Q: The target is the cadherin domain of human protocadherin gamma-B6: EPIRYSIPEELAKGSVVGNLAKDLGLSVLDVSARKLRVSAEKLHFSVDAESGDLLVKNRIDREQICKERRRCELQLEAVVENPLNIFHVIVVIEDVNDHAPQF

The starting nanobody, numbered sequentially, is: EVQLVESGGGVVQPGGSLRLSCAASGSISDDYSMAWYRQAPGKQRELVALILSPDFAASADSVKGRFTISRVNAKDTVYLQMNSLRPEDTALYYCYMRNFLINDSPEYWGQGTLVTVSS

Backbone model:
Amino acid sequence: EPIRYSIPEELAKGSVVGNLAKDLGLSVLDVSARKLRVSAEKLHFSVDAESGDLLVKNRIDREQICKERRRCELQLEAVVENPLNIFHVIVVIEDVNDHAPQF
Amino acid sequence: EVQLVESGGGVVQPGGSLRLSCAASGSISDDYSMAWYRQAPGKQRELVALILSPDFAASADSVKGRFTISRVNAKDTVYLQMNSLRPEDTALYYCYMRNFLINDSPEYWGQGTLVTVSS
């Protein structure tokens, strides 16, 4: 069952999405020792080597990433070595205007 | 629709080398992850190596140090360099591809290329 996070679009660079290491059952020492990485590190997300936090690397523009899709869900693979394991991580990018209260 | 074509399989002596190729055809996006799986007779299909980006590749422990996955073109072709081959590496090797940015992207599998390691 994949780990799921939800963040608003346009979240600022450096914002914490969640603690990925904790949610994977890894200690902070395991982050560097087992080389915890995520598949989209060059574009949108990175892993903080000290805390194991999943961070926004670049400001997320929902329209550029998901274009005309109604649901904007990004799939990341989190990979650790020694031994090799792959975990699926889903990040839902919410449209800020879609969450306005309605009565 | 994407089609994956593997090549490079064959018969080789223990200690030998082979290079498998997987080419994608059809309309594909730029953001694909690719992997090699293998299935020996009577065994379950197992992950051998994956490449998620030019800087993000890993091999399974059973082949670490001997097999290297690489991507020569940014989006179309992936290779598996197989060195120091052993009889237990005998299997049907499958190429796998998936777009990793959109959760509901389809998965693609090749038909497989046979590798036989024997004297």
């Amino acid at each position: 069952e994949p780990i799921r996070y939800s963040i608003p679009e346009e979240l600022a660079k450096g914002s914490v999405v969640g603690n990925l290491a904790k949610d994977l059952g890894l200690s902070v020492l395991d982050v560097s020792a087992r080389k915890l990485r995520v598949s989209a590190e060059k574009l949108h997300f990175s892993v903080d080597a000290e805390s194991g936090d999943l961070l926004v690397k670049n400001r997320i523009d929902r329209e550029q990433i998901c274009k005309e899709r109604r649901r904007c869900e990004l799939q990341l693979e989190a990979v650790v070595e020694n031994p090799l394991n792959i975990f699926h991580v889903i990040v839902v990018i919410e449209d800020v205007n879609d969450h306005a209260p309605q009565f | 629709e994407v089609q994956l074509v593997e090549s490079g399989g064959g018969v080789v002596q223990p200690g030998g080398s082979l290079r498998l190729s997987c080419a994608a055809s059809g309309s594909i996006s730029d953001d694909y992850s690719m992997a090699w799986y293998r299935q020996a007779p009577g065994k379950q299909r197992e992950l051998v190596a994956l490449i998620l980006s030019p800087d993000f590749a890993a091999s399974a422990d059973s082949v670490k140090g001997r097999f290297t996955i690489s991507r020569v073109n940014a989006k179309d072709t992936v290779y598996l360099q197989m060195n120091s081959l052993r009889p237990e590496d005998t299997a049907l090797y499958y190429c796998y591809m998936r777009n990793f940015l959109i959760n509901d992207s389809p998965e693609y599998w090749g038909q497989g290329t046979l590798v036989t390691v024997s004297s």

A: All structures and binding outcomes here are computer predictions, not measurements.

Q: What does F56M/A57I do? In the binder's CDR2, Phe56 rests on target Arg37, Val38, Ser39 and Val79, while Ala57 has no stable contact.

A: Predicted binding is essentially unchanged, so the starting sequence remains the working design. Met56 covers the same residues, suggesting an aromatic ring is dispensable in this pose. Ile57 only grazes target Arg37.

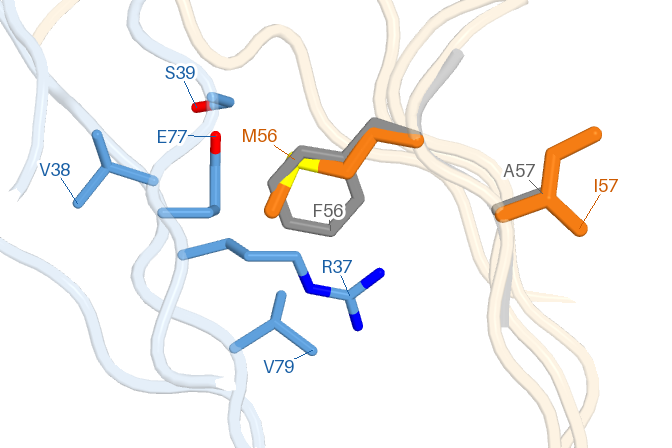
F56M/A57I near target Arg37, Ser39 and Val79, with old side chains gray, new ones orange and target residues blue. The close-ups each come from a single predicted structure, whose polar contacts are dashed; only those that persist from model to model count as bonds in the text.

Q: And L50F/F56P/I102L? Besides Phe56, this replaces CDR2's Leu50, against target Ile86, and CDR3's Ile102, against target Arg69.

A: This variant is predicted to bind more weakly and has no reliable pose. Proline may distort CDR2, but the three mutations cannot be separated.

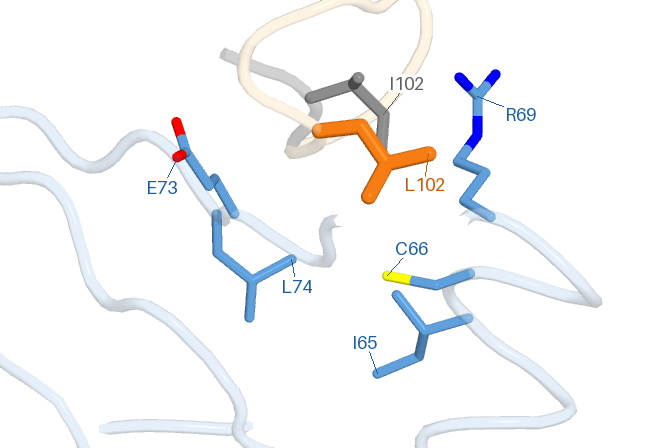
I102L near target Arg69, Glu73 and Leu74.

Q: What about L52T/F100Y/L101T? Binder Leu52 meets target Ser39. In CDR3, Phe100 skims target Ser39 and Gln75 through Glu77, and Leu101 skims Glu73 through Gln75.

A: The predicted effect is negative, with no dependable pose. All three replacements are more polar, so lost hydrophobic packing is a possible cause.

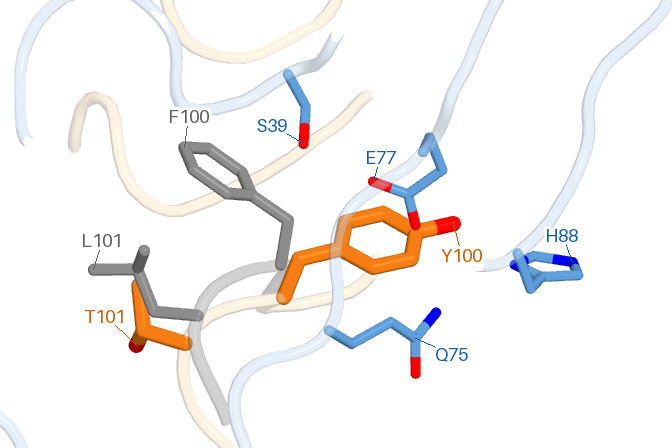
F100Y/L101T laid onto the earlier pose, near target Ser39, Gln75 and Glu77.

Q: A57V/N103T alters the noncontacting Ala57 and CDR3's Asn103, which hydrogen-bonds to target Glu73 and touches Ile90. What follows?

A: It is about level by the score and is not kept. Thr103 still bonds to Glu73's backbone, perhaps an adequate substitute, while Val57 scarcely reaches the target.

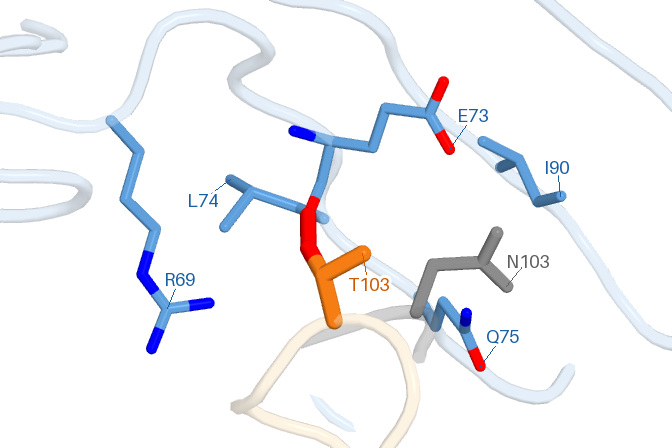
N103T near target Glu73 and Ile90.

Q: How does F56M/F100T/N103D fare, changing the binder's contacts around target Arg37, Gln75 and Glu73?

A: Predicted binding hardly moves, and the working design stays. Asp103 puts a negative charge beside target Glu73, and Met56 covers less. New packing by Thr100 on target Glu77 and Leu52 on Val79 may compensate.

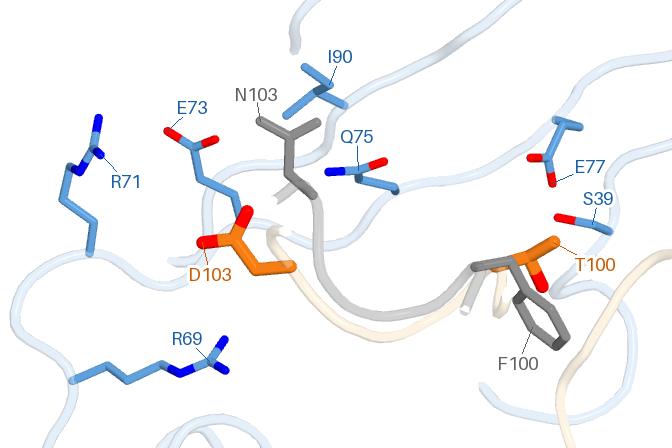
N103D/F100T near target Glu73, Gln75 and Glu77.

Q: And F100W alone, at that light contact around target Gln75?

A: The predicted effect is neutral, so it is not adopted. Trp100 settles against target Ser39 and Ala40, but binder Asn103 leaves Ile90, possibly cancelling any gain.

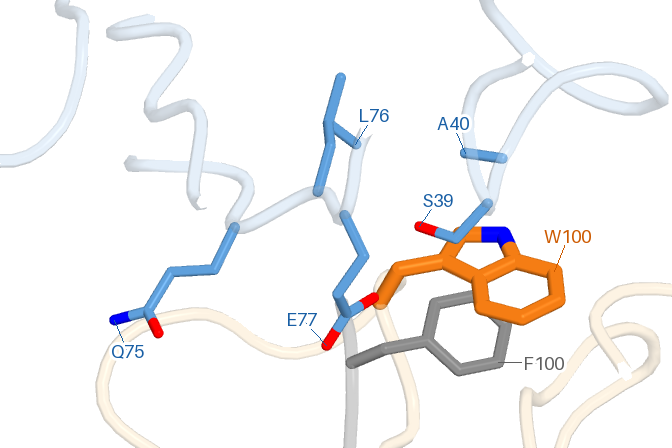
F100W near target Ser39, Ala40 and Gln75.

Q: What happens with D30L/R98A/F100Q? CDR1's Asp30 has no lasting contact, CDR3's Arg98 hydrogen-bonds to target Gln75, and Phe100 brushes the same strand.

A: This variant is predicted to bind more tightly and becomes the working design. The pose shifts: Gln100 forms a backbone-to-backbone hydrogen bond with target Gln75, Ala98 sits against Glu77, and binder Ser33 bonds to Glu77. Leu30 stays off the target. Removing the long arginine may let CDR3 approach the strand, though no mutation is isolated.

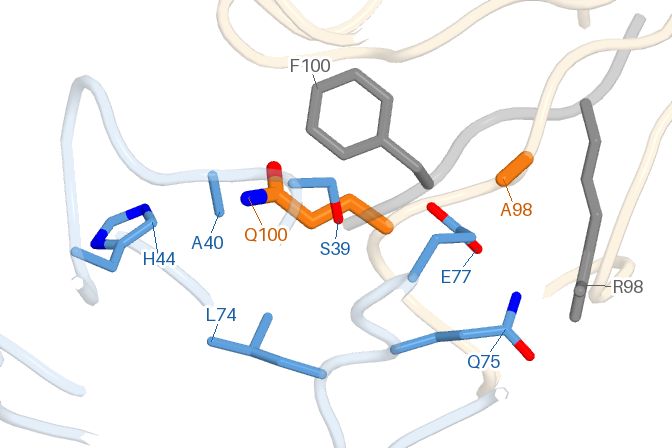
F100Q/R98A near target Gln75 and Glu77.

Q: What does F56M do by itself, now that Phe56 lies against target Arg37, Val79 and Glu81?

A: Predicted binding is reduced. The pose differs, and Met56 retains only Glu81. Methionine was tolerated earlier alongside other mutations, so the ring's value seems to depend on context.

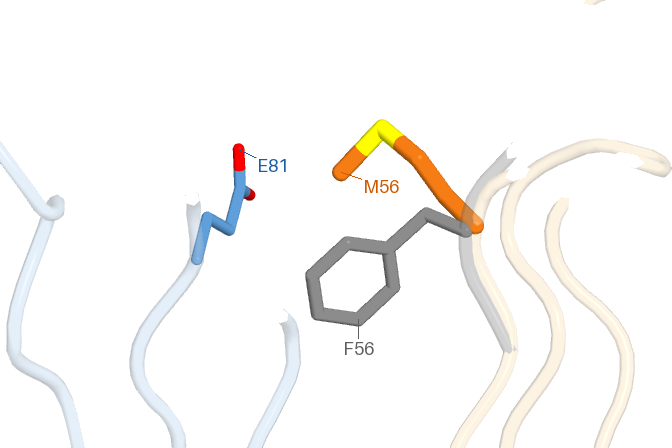
F56M near target Glu81, with the old binder laid onto the new pose.

Q: Consider F56L/A98E/N103Y. Phe56 covers that same patch, Ala98 touches target Glu77, and Asn103 now contacts target Arg69 and Arg71's backbone.

A: It is far inferior by the score, with no trustworthy pose. Glu98 could be repelled by target Glu77, although the other mutations may contribute.

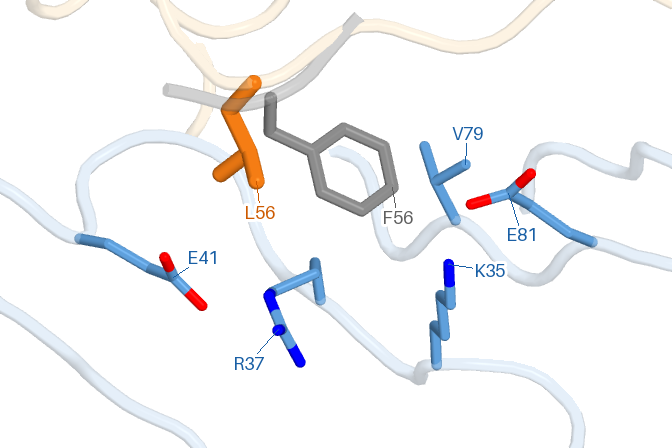
F56L laid onto the earlier pose, near target Arg37, Val79 and Glu81.

Q: And Q100W, replacing the residue whose backbone pairs with target Gln75?

A: The predicted effect is negative. Trp100 keeps that bond and contacts target Leu43, His44, Ile65 and Leu74, but binder Asn99 loses its backbone bond to Gln75. The bulky ring may disturb the loop's fit here.

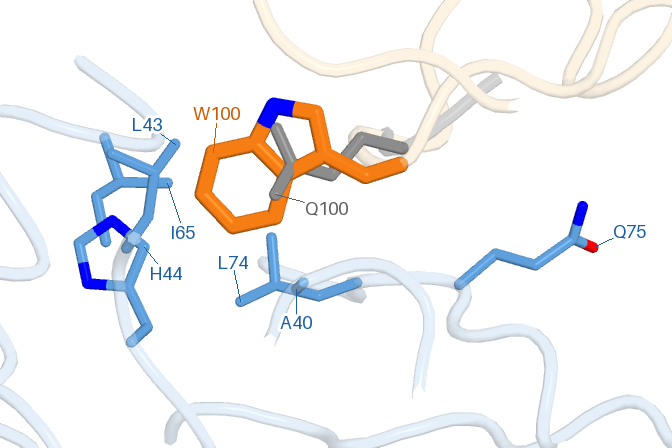
Q100W near target Leu43, His44, Ile65 and Leu74.

Q: What about F56I/L101F? Phe56 rests on target Arg37, Val79 and Glu81, and Leu101 on target Leu74.

A: Predicted binding is greatly reduced, and no convincing pose emerges. Both mutations keep hydrophobic character, so shape may be the problem at either site.

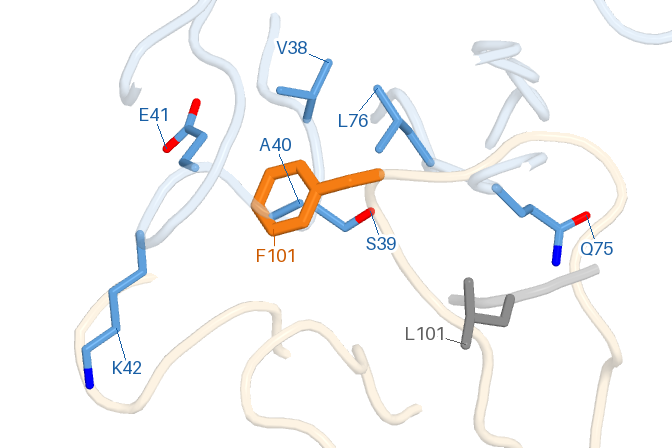
L101F laid onto the earlier pose, near target Ser39, Gln75 and Leu76.

Q: P54D/Q100W changes CDR2's Pro54, which has no regular contact, and Gln100, bonded to target Gln75. How does it compare?

A: It is superior by the score and becomes the working design. Asp54 forms a salt bridge with target Arg37, while Trp100 keeps the backbone bond and meets His44 and Leu74. Since Q100W alone was unfavorable, P54D appears to make the difference, plausibly through that charge pairing.

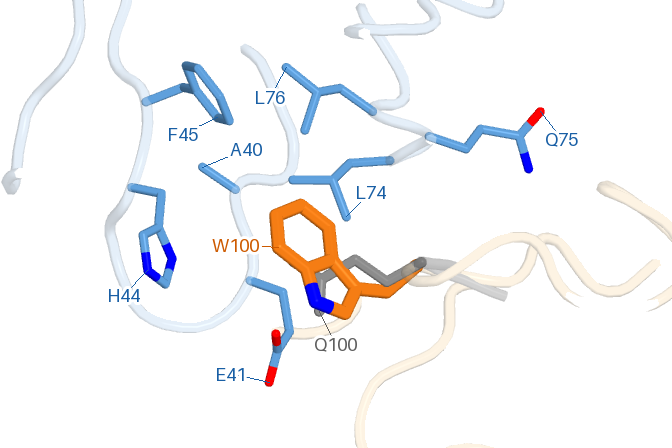
Q100W near target His44, Leu74 and Gln75.

Q: And L50W/E107Q? Leu50 nestles against target Val79, Leu84 and Ile86, while CDR3's Glu107 just reaches target His88.

A: This variant is predicted to bind more weakly. Trp50 hydrogen-bonds to target Glu77 but leaves Leu84, and the pose shifts, breaking the Asp54 salt bridge. Gln107 remains marginal, so crowding by tryptophan seems the likelier cause.

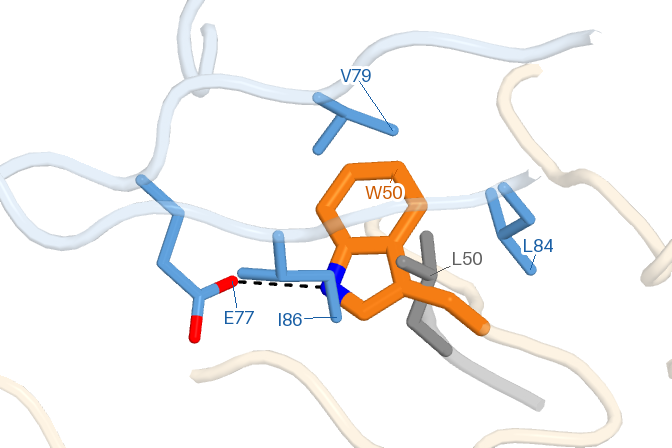
L50W near target Glu77, Val79, Leu84 and Ile86.

Q: What does S29A do, at a CDR1 position without a persistent target contact?

A: Predicted binding is reduced. Ala29 also stays clear, yet binder Ala98 loses target Glu77 and Asn99 loses its bond to Gln75. An indirect effect on loop shape is possible.

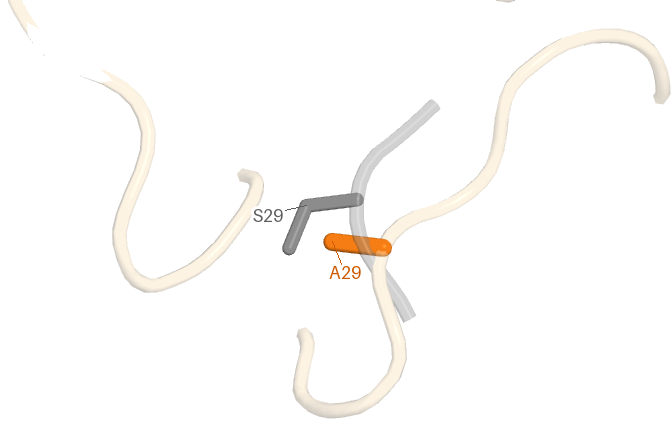
S29A, with no target residue close enough to draw.

Q: How about L52R/N99Y/L101F? Leu52 lies on target Arg37, Ser39 and Val79, Asn99 bonds to Gln75, and Leu101 now touches Arg69.

A: The predicted effect is strongly negative, without a credible pose. Arg52 would bring positive charge near target Arg37, and two added rings may crowd CDR3, but their shares are unknown.

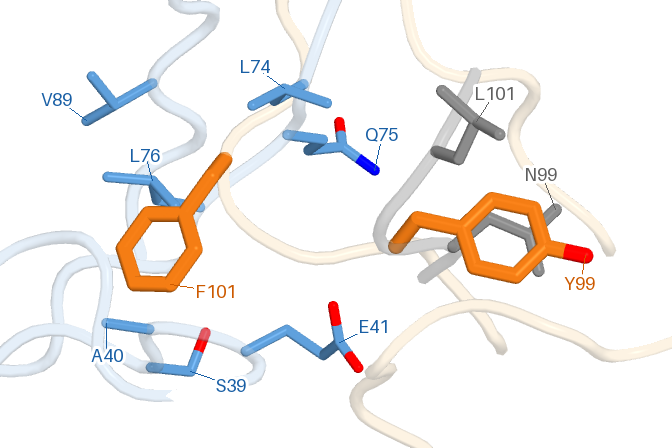
L101F/N99Y laid onto the earlier pose, near target Leu74, Gln75 and Leu76.

Q: And Y32N, where CDR1's Tyr32 makes no sustained target contact?

A: Predicted binding is improved, and this becomes the working design. Asn32 also stays off the target, but the pose shifts: binder Ser33 and Leu52 gain packing on target Glu77, and Asp54 on Ser39. Other contacts disappear, including Asn99's bond to Gln75, so the contacts do not fully explain the gain.

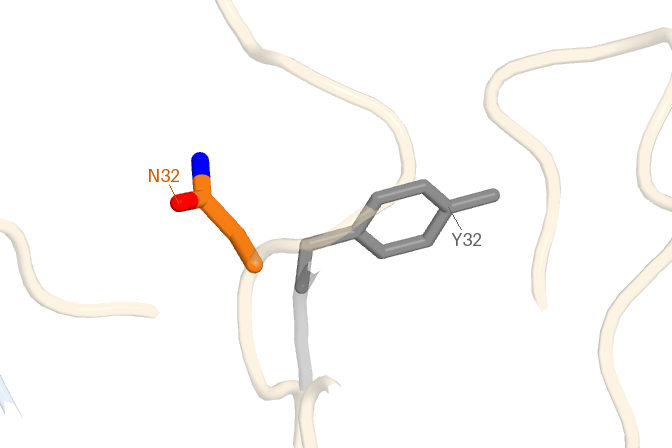
Y32N, with no target residue close enough to draw.

Q: Which design is best overall?

A: That one, carrying D30L/Y32N/P54D/R98A/F100W. It is predicted to bind far more tightly than the start, with moderate confidence in its interface: EVQLVESGGGVVQPGGSLRLSCAASGSISLDNSMAWYRQAPGKQRELVALILSDDFAASADSVKGRFTISRVNAKDTVYLQMNSLRPEDTALYYCYMANWLINDSPEYWGQGTLVTVSS

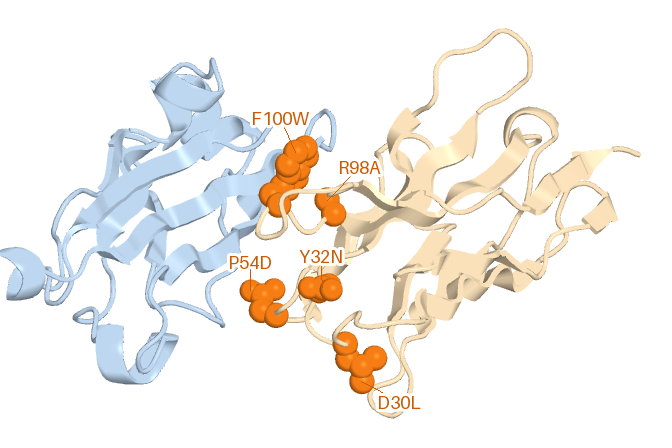
The final complex, target pale blue and binder pale orange, with side chains that differ from the start as orange spheres.

Q: What does this target want from a binder?

A: The predictions favor hydrophobic cover along its strands, with complementary charges nearby. Binder Leu47, Leu50 and Leu52 together cover target Val79, Leu84 and Ile86. Asp54 pairs with target Arg37, which Phe56 also leans on, and framework Lys64 pairs with target Glu81. Binder Ser33 offers a hydroxyl to target Glu77.

In CDR3, they favor a small residue at 98 and backbone hydrogen bonds to target Gln75. Trp100 ends up against target Pro2, His88 and Ile90, although it helped only in combination, and Leu101 covers target Leu74 and Ile90.

They disfavor replacing Phe56 in the later poses and, more tentatively because those mutations came in groups, larger rings at binder positions 50 and 101, arginine at 52 or glutamate at 98. CDR1 matters even without direct contact, with serine preferred to alanine at 29 and asparagine to tyrosine at 32.